# Tuning a minibinder against a PIN domain protein

The surface this binder covers belongs to a PIN domain-containing protein from the PVC group of bacteria. It combines charged helical faces, a short stretch of loop and strand, and an exposed phenylalanine. The binder is a 72-residue miniprotein built around three helices.

Target sequence: MRYFIDTSSLFKKYIDEHGSDEFGELVSKASEIAVSPIAWIEMNAAIAKALRRKLLTSENAQRLQSEMRRDFSFFSVLAWNENLENKTVEIIFQHALKTMDAIQLASGFLSDSGIFVTSDRQLYRAAKKTLRHVRFV

Starting binder: MTEEEGVELVKKLVKTLNLEELLAARATAGAKLKELRANGAPKAEKEDQFMIFNAAHVAVSKMRRKIHRENQ

The predicted pose of the binder on its target:
Amino acid sequence: MRYFIDTSSLFKKYIDEHGSDEFGELVSKASEIAVSPIAWIEMNAAIAKALRRKLLTSENAQRLQSEMRRDFSFFSVLAWNENLENKTVEIIFQHALKTMDAIQLASGFLSDSGIFVTSDRQLYRAAKKTLRHVRFV
Amino acid sequence: MTEEEGVELVKKLVKTLNLEELLAARATAGAKLKELRANGAPKAEKEDQFMIFNAAHVAVSKMRRKIHRENQ
């Protein structure tokens, strides 16, 4: 089954935080992982934030970036195209979501994934109204 | 390969291999997956190999967290 993974959940793979073990078990069931076209950028924004908060050393951040680059080579990254733009705009008018979260939900919808995985409560609520199967971790 | 088999493979890998062995297993599984994709292998074969790669990858992550927690 294809799993679409929102950045908030994907980050749990790399940082030991609440839900990381649950996320690991969940993702081990996937036969394909799909992510949004902005996932690489959002993951690096999260790393930069963790660096500023001193939750990561520079050495550990570099190791995580290398692991993420490897992982992304195995993921199905959704294309940024007119379909994604149009769906994202539609979602923006339907839900009170930040723009990046709307892109995540639109990407999840267009990926035709069996499940949408997120750790963001607001995105989870919007996703449940939009998609058939949604998992909060 | 089923979802339950994927979960059980992670457990087996963590139970039986150390970090160095897990890293090697991940590298081997990843190389095989890239080969299958490049050669246009059947979808089911690529999906099964992805699950093998992903199980090794999850096992590496679990072992790294275990080691990190023990060093805190």
């Amino acid at each position: 089954m294809r799993y679409f993974i929102d950045t908030s959940s994907l980050f749990k793979k790399y940082i030991d935080e609440h839900g990381s073990d649950e996320f690991g078990e969940l993702v081990s069931k996937a036969s394909e992982i799909a992510v949004s076209p902005i996932a690489w950028i959002e993951m690096n924004a999260a790393i930069a934030k963790a660096l500023r908060r001193k939750l990561l050393t520079s050495e550990n951040a570099q190791r995580l970036q290398s692991e993420m680059r490897r992982d992304f080579s195995f993921f199905s990254v959704l294309a940024w195209n007119e379909n994604l733009e149009n769906k994202t705009v539609e979602i923006i008018f339907q839900h009170a979501l930040k723009t990046m979260d709307a892109i995540q939900l639109a990407s999840g919808f267009l990926s035709d994934s069996g499940i949408f995985v997120t750790s963001d409560r607001q995105l989870y609520r919007a996703a449940k109204k939009t998609l058939r199967h949604v998992r909060f971790v | 390969m089923t979802e339950e088999e994927g979960v059980e493979l992670v457990k087996k890998l963590v139970k039986t291999l150390n970090l160095e062995e897990l890293l090697a297993a991940r590298a081997t599984a990843g190389a095989k997956l890239k080969e299958l994709r490049a050669n246009g292998a059947p979808k089911a074969e690529k999906e099964d190999q992805f699950m093998i790669f992903n199980a090794a990858h999850v096992a590496v992550s679990k072992m790294r967290r275990k080691i990190h927690r023990e060093n805190q």

The binder's helix 3 runs across the site, from target S31 and E32 at one end to D16 and D21 at the other. Helix 2 lies beside target F74, and helix 1 reaches target E25 and K29. Every structure and outcome here comes from computer prediction, not from lab measurement. Each trial mutates the baseline, meaning the best binder so far.

Trial 1. F53->H changes a helix 3 residue that rests against target F74. Predicted affinity holds at about the baseline level, and the mutation is not kept. The histidine still meets F74 and adds a hydrogen bond to target R70, while binder R26 also settles against R70. A smaller, more polar ring seems able to do the phenylalanine's job.

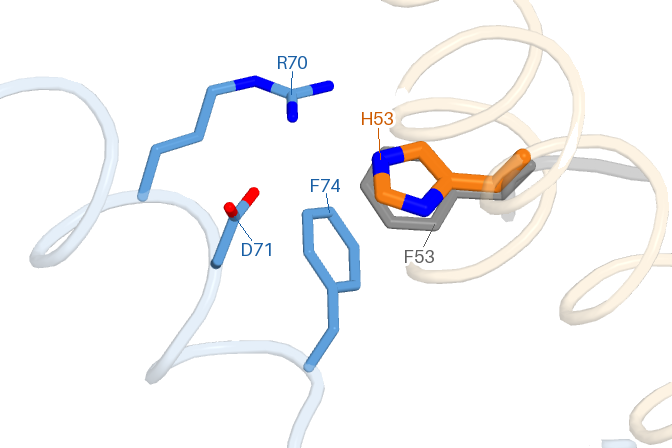
F53->H beside target R70, D71 and F74, with the old side chain in gray, the new one in orange and target residues in blue. Only one of the repeated predictions is pictured each time, with dashes for its possible hydrogen bonds; some don't hold up in repeat predictions, and the text doesn't count them.

Trial 2. R64->Y replaces a helix 3 arginine that forms a salt bridge with target E67 but also sits near target R63. Predicted affinity for the target is maintained, and the baseline stays. The tyrosine finds no lasting partner, although binder H57 gains a hydrogen bond to target K13. Giving up an attraction and a repulsion together may roughly cancel out.

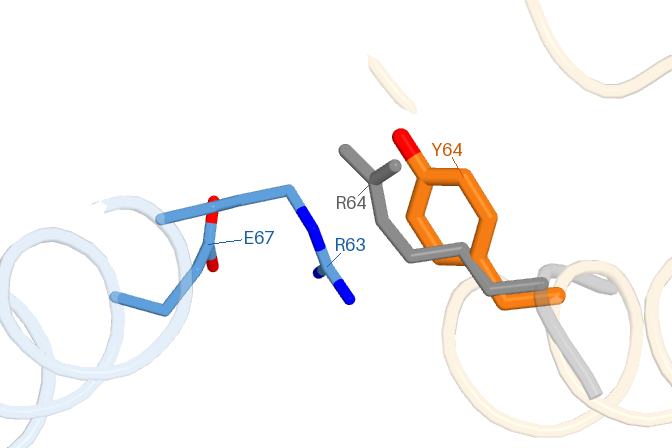
R64->Y with target R63 and E67.

Trial 3. K34->P alters a helix 2 lysine that leans on target F74. In this binder, the mutation is a setback for predicted binding. Proline still touches F74, but binder H57 loses its packing on target D71 and binder R69 loses its salt bridge to target D21, even as binder R65 gains one to D16. Proline lacks the backbone NH that a helix relies on, so a distortion may be spreading through the fold.

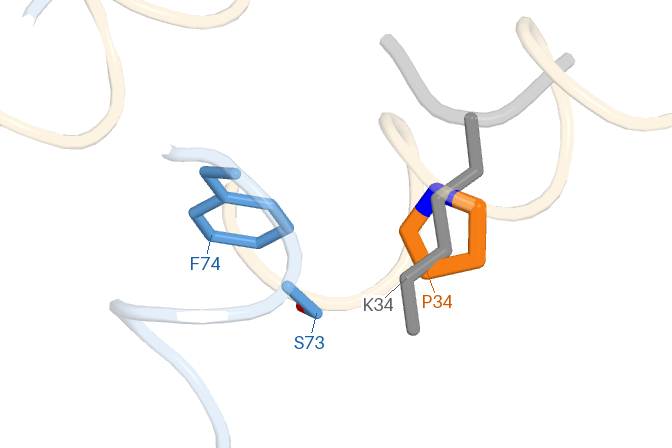
K34->P with target S73 and F74.

Trial 4. K34->I/F50->W changes that same lysine along with a helix 3 phenylalanine that lies across target S31, E32, I33 and F74. Predicted affinity falls far below the baseline. The model no longer places the binder with confidence. Tryptophan may be too bulky for this spot, and isoleucine is less suited to a helix than lysine, but the two effects cannot be separated.

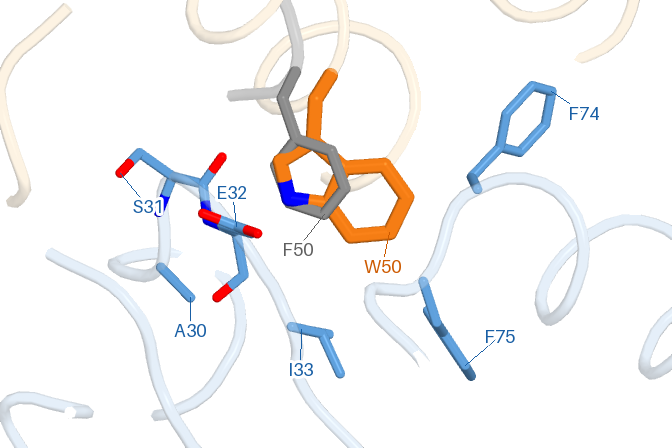
F50->W with the target stretch from A30 to I33, plus F74 and F75.

Trial 5. E3->W/R69->W mutates both ends of the binder. E3 in helix 1 touches target K29, and R69 in helix 3 forms salt bridges with target D16 and D21. Predicted affinity for the target worsens sharply, and no reliable complex emerges. Tryptophan cannot replace arginine's charge beside the aspartates, which is a plausible cause, though position 3 could contribute too.

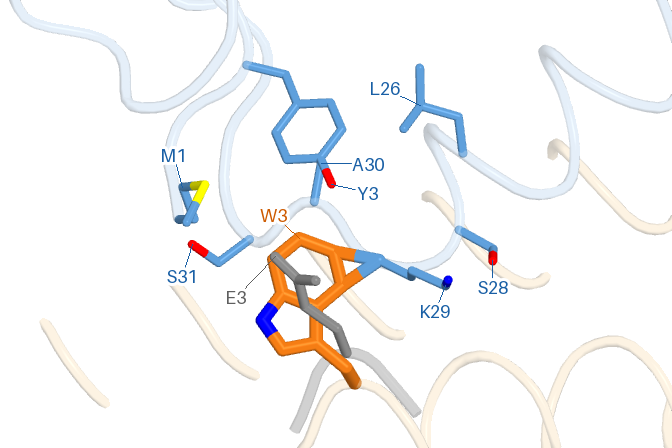
E3->W with nearby target residues, including M1, Y3 and K29.

Trial 6. F53->I puts a branched aliphatic side chain in place of the ring next to target F74. The change is a step back for predicted binding. Isoleucine keeps the F74 contact, but binder H57 leaves target D71 and packs on Y14, and binder R65 comes off target S20. Since histidine is tolerated here, a flat ring may matter more than hydrophobicity for seating helix 3.

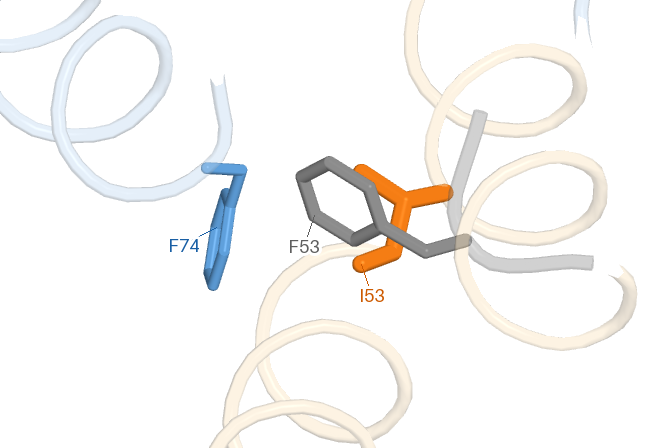
F53->I with target F74.

Trial 7. N54->D changes a helix 3 asparagine that hydrogen-bonds to the backbone of target V27. Modelled affinity is greatly diminished versus the baseline, and the binder's placement becomes uncertain. The two side chains have almost the same shape, which points to chemistry. Asparagine can donate a hydrogen bond to a backbone carbonyl, whereas aspartate would face that oxygen with a negative charge and nothing to donate.

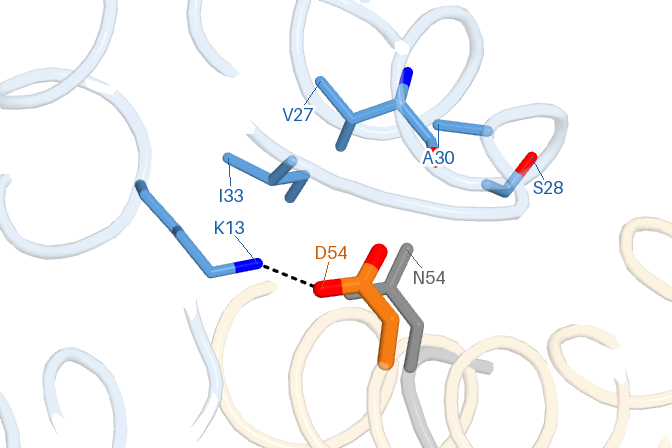
N54->D with target K13, V27, S28, A30 and I33.

Trial 8. R65->V shortens a helix 3 arginine that lies along target D16 and S20 and forms a salt bridge with D21. Predicted affinity for the target declines. Valine only grazes D16, and neighboring binder R69 also loses its bridge to D21. This acidic patch appears to need the reach and positive charge of arginine.

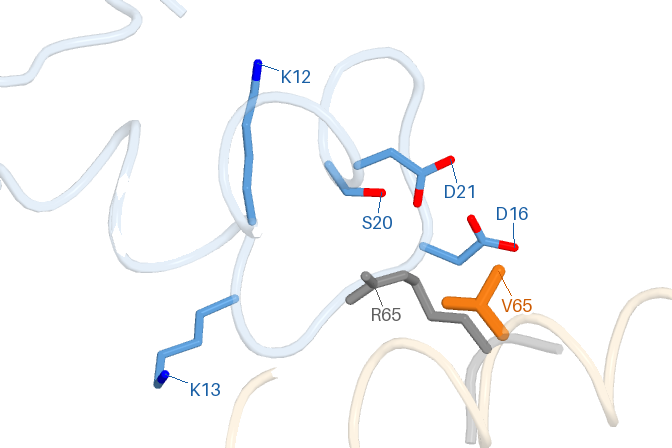
R65->V with target K12, K13, D16, S20 and D21.

Trial 9. F50->L swaps the ring that spans target S31, E32, I33 and F74 for a smaller hydrophobic group. This is a setback for modelled binding. Leucine keeps S31 and E32 but no longer reaches I33 or F74. Binder N54 loses its bond to target V27 and binder H57 lets go of target D71, despite some new packing around target R70 and D71. The phenyl ring probably bridges the site and helps position its neighbors.

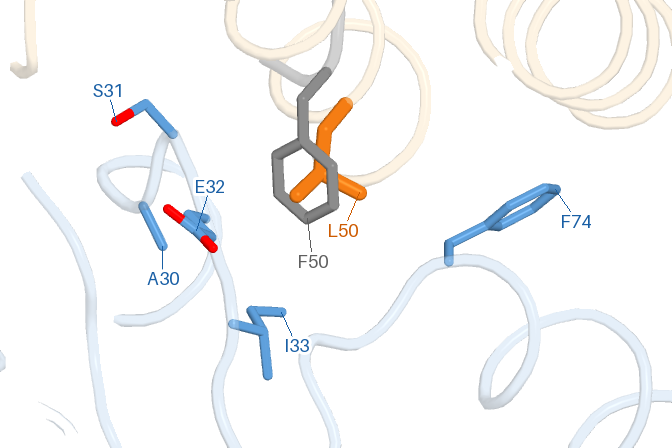
F50->L with target A30, S31, E32, I33 and F74.

Trial 10. M51->I replaces a helix 3 methionine that rests on target K29 and S31. Predicted affinity drops below the baseline. With no trustworthy model of the complex, contacts cannot explain the result. One possibility is that flexible methionine follows the target's surface in a way that isoleucine, branched close to the backbone, cannot.

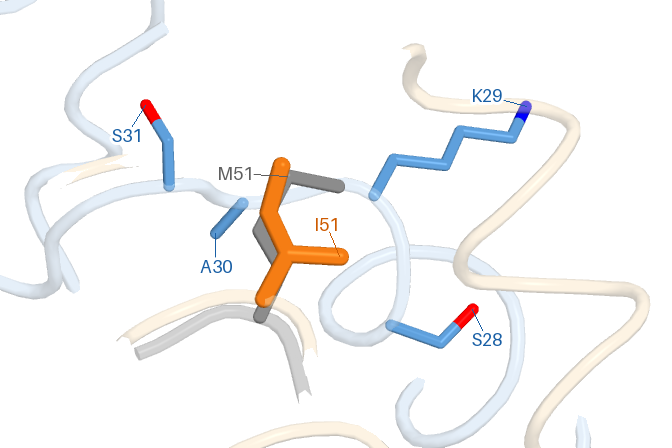
M51->I with target S28, K29, A30 and S31.

Trial 11. E3->R/R65->A changes the glutamate beside target K29 and the arginine on target D16, S20 and D21. Expected affinity for the target worsens. Binder R3 still touches K29, A65 retains only D16, and binder R69 again loses its bridge to D21. The resemblance to trial 8 suggests a cost at position 65, though placing arginine beside a target lysine may also hurt.

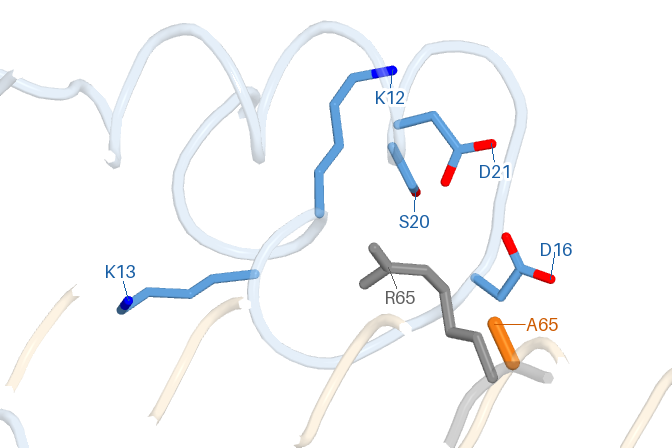
R65->A with target K12, K13, D16, S20 and D21.

Trial 12. R26->E reverses the charge of a helix 2 arginine that sits close to target R70. In this binder, the mutation improves predicted binding, and it becomes part of the baseline. The glutamate packs against R70 and forms a salt bridge with it, and binder F53 now touches R70 too. Trading repulsion for attraction likely outweighs the glutamate's closeness to acidic target D71.

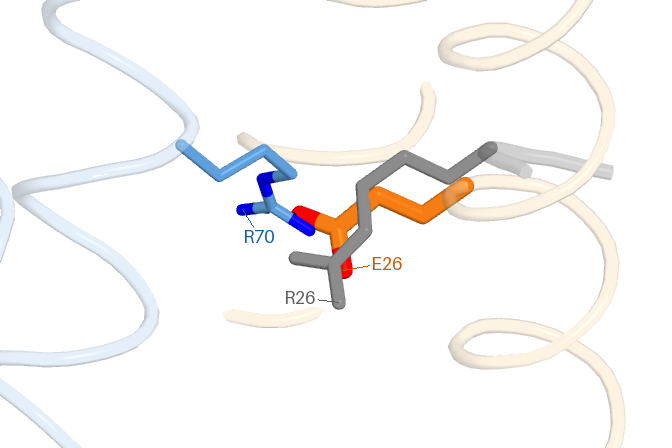
R26->E with target R70.

Trial 13. E3->V removes the negative charge from the helix 1 residue touching target K29. Predicted affinity is lower than in the new baseline. Valine keeps that contact, but binder F50 shifts from target F74 toward A30, binder E26 loses its packing on target R70, and binder R37 loses a hydrogen bond to the backbone of target S73. The binder seems to sit a little differently, for reasons the local contact does not reveal.

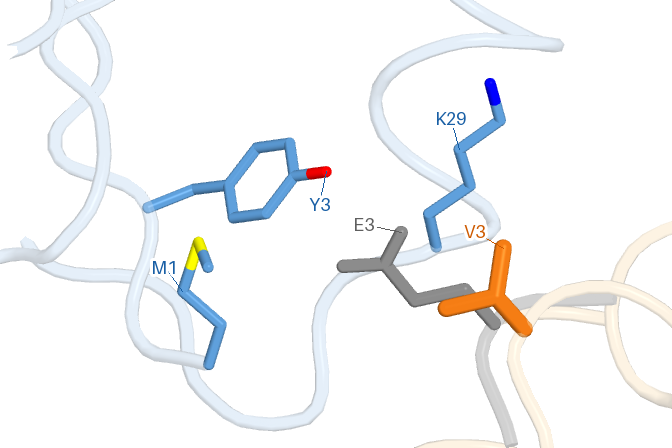
E3->V with target M1, Y3 and K29.

Trial 14. G6->N adds a side chain in helix 1, where glycine only brushes target S28. Modelled affinity for the target goes down. Asparagine makes no more of that contact. Binder M51 loses target K29 and A30, and target K13 gains a hydrogen bond to binder S61 while losing one to N54. The extra bulk may nudge helix 3 out of place.

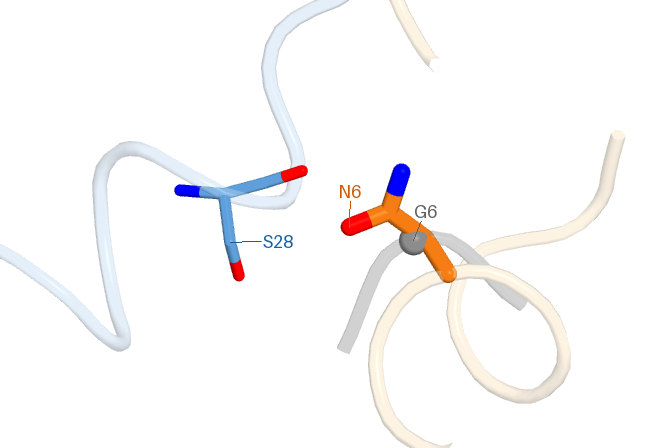
G6->N with target S28.

Trial 15. E3->P/F53->H changes the glutamate on target K29 and the phenylalanine that now touches both target R70 and F74. The pair is an improvement for predicted binding, and both mutations join E26 in the baseline. Binder P3 keeps K29 and H53 keeps F74, but H53 and E26 both lose their hold on R70, salt bridge included, so the contacts do not explain the gain. Proline is often comfortable in a helix's first turn, unlike in mid-helix. Still, F53->H was neutral only in an earlier baseline, so neither mutation can take the credit alone.

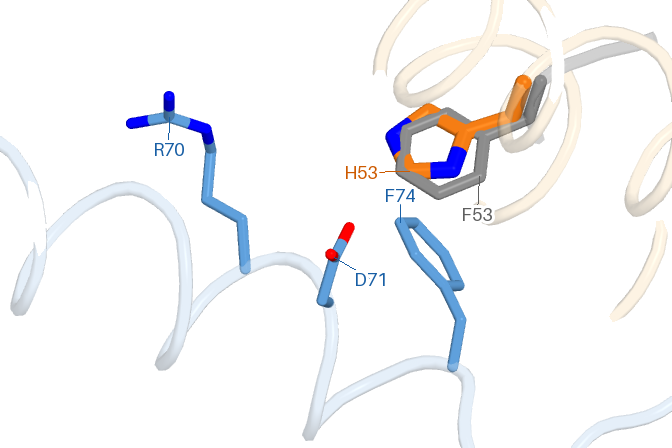
F53->H with target R70, D71 and F74.

Trial 16. F50->H/S61->G changes two helix 3 residues. F50 currently covers target S31, E32, I33, F74 and F75, and S61 hydrogen-bonds to the backbone of target K13. Predicted affinity lands far below the baseline, and the model cannot settle on a bound position. Histidine may be too polar for the site, while glycine removes a hydroxyl and can loosen a helix. Either or both could be responsible.

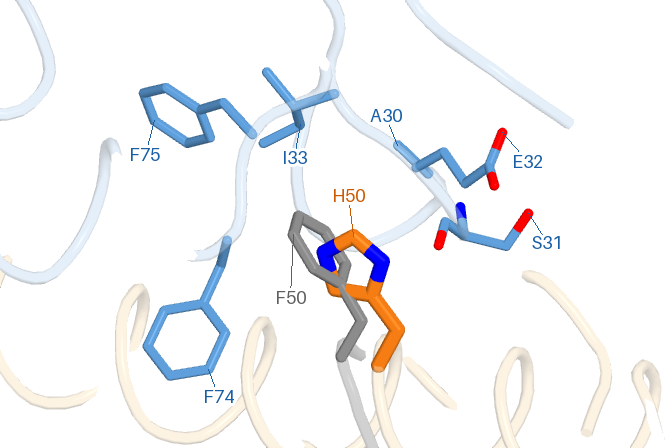
F50->H with the target stretch from A30 to I33, plus F74 and F75.

Trial 17. H57->S shrinks a helix 3 histidine that, in this baseline, hydrogen-bonds to target K13 and E67 and packs on Y14. Predicted affinity for the target improves greatly, and the mutation is kept. Serine bonds to target K13 and D71, while binder N54 gives up its own bond to K13. A small hydroxyl that can both accept and donate hydrogen bonds probably fits between the lysine and aspartate better than a ring does.

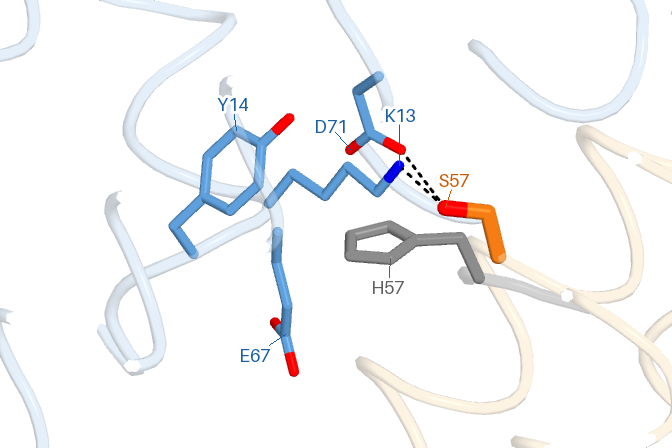
H57->S with target K13, Y14, E67 and D71.

The best design overall carries E3->P/R26->E/F53->H/H57->S. Its interface is modelled with confidence, and its predicted binding is far better than that of the starting binder.

Final binder: MTPEEGVELVKKLVKTLNLEELLAAEATAGAKLKELRANGAPKAEKEDQFMIHNAASVAVSKMRRKIHRENQ

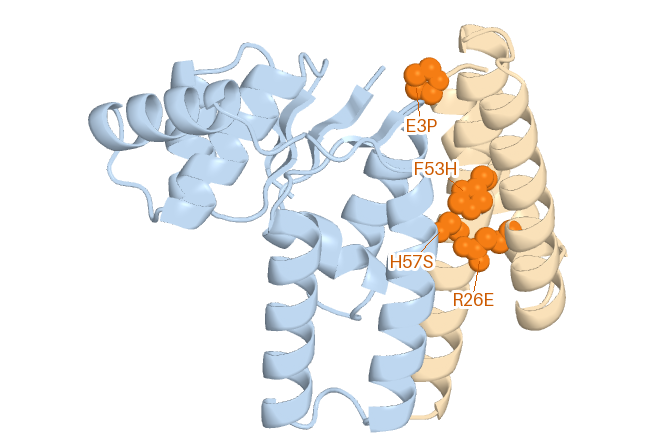
The final complex, with the target in pale blue, the binder in pale orange and side chains that differ from the start as orange spheres.

For this target, the predictions favor an interface carried by helix 3. They favor phenylalanine at binder position 50 to span target S31 to I33 and F74, methionine at 51, and a flat ring at 53. Position 54 suits a neutral amide that can bond to the backbone of target V27, and position 57 a small hydroxyl between target K13 and D71. Arginine at 65 matches the acidic patch of target D16 and D21. The arginine at 69 probably does too, though it was never changed alone, while the one at 64 appears replaceable.

On helix 2, binder L33, K34 and R37 gather around target F74, and glutamate is favored over arginine at 26. Because the final design lacks the salt bridge to target R70, avoiding a positive charge there may be what counts. On helix 1, glycine is preferred to asparagine at 6, and proline at 3 is supported only alongside H53.

The predictions argue against aspartate at 54, leucine at 50, isoleucine at 51 or 53, valine at 3, proline at 34, and short uncharged side chains facing the target's acidic patch.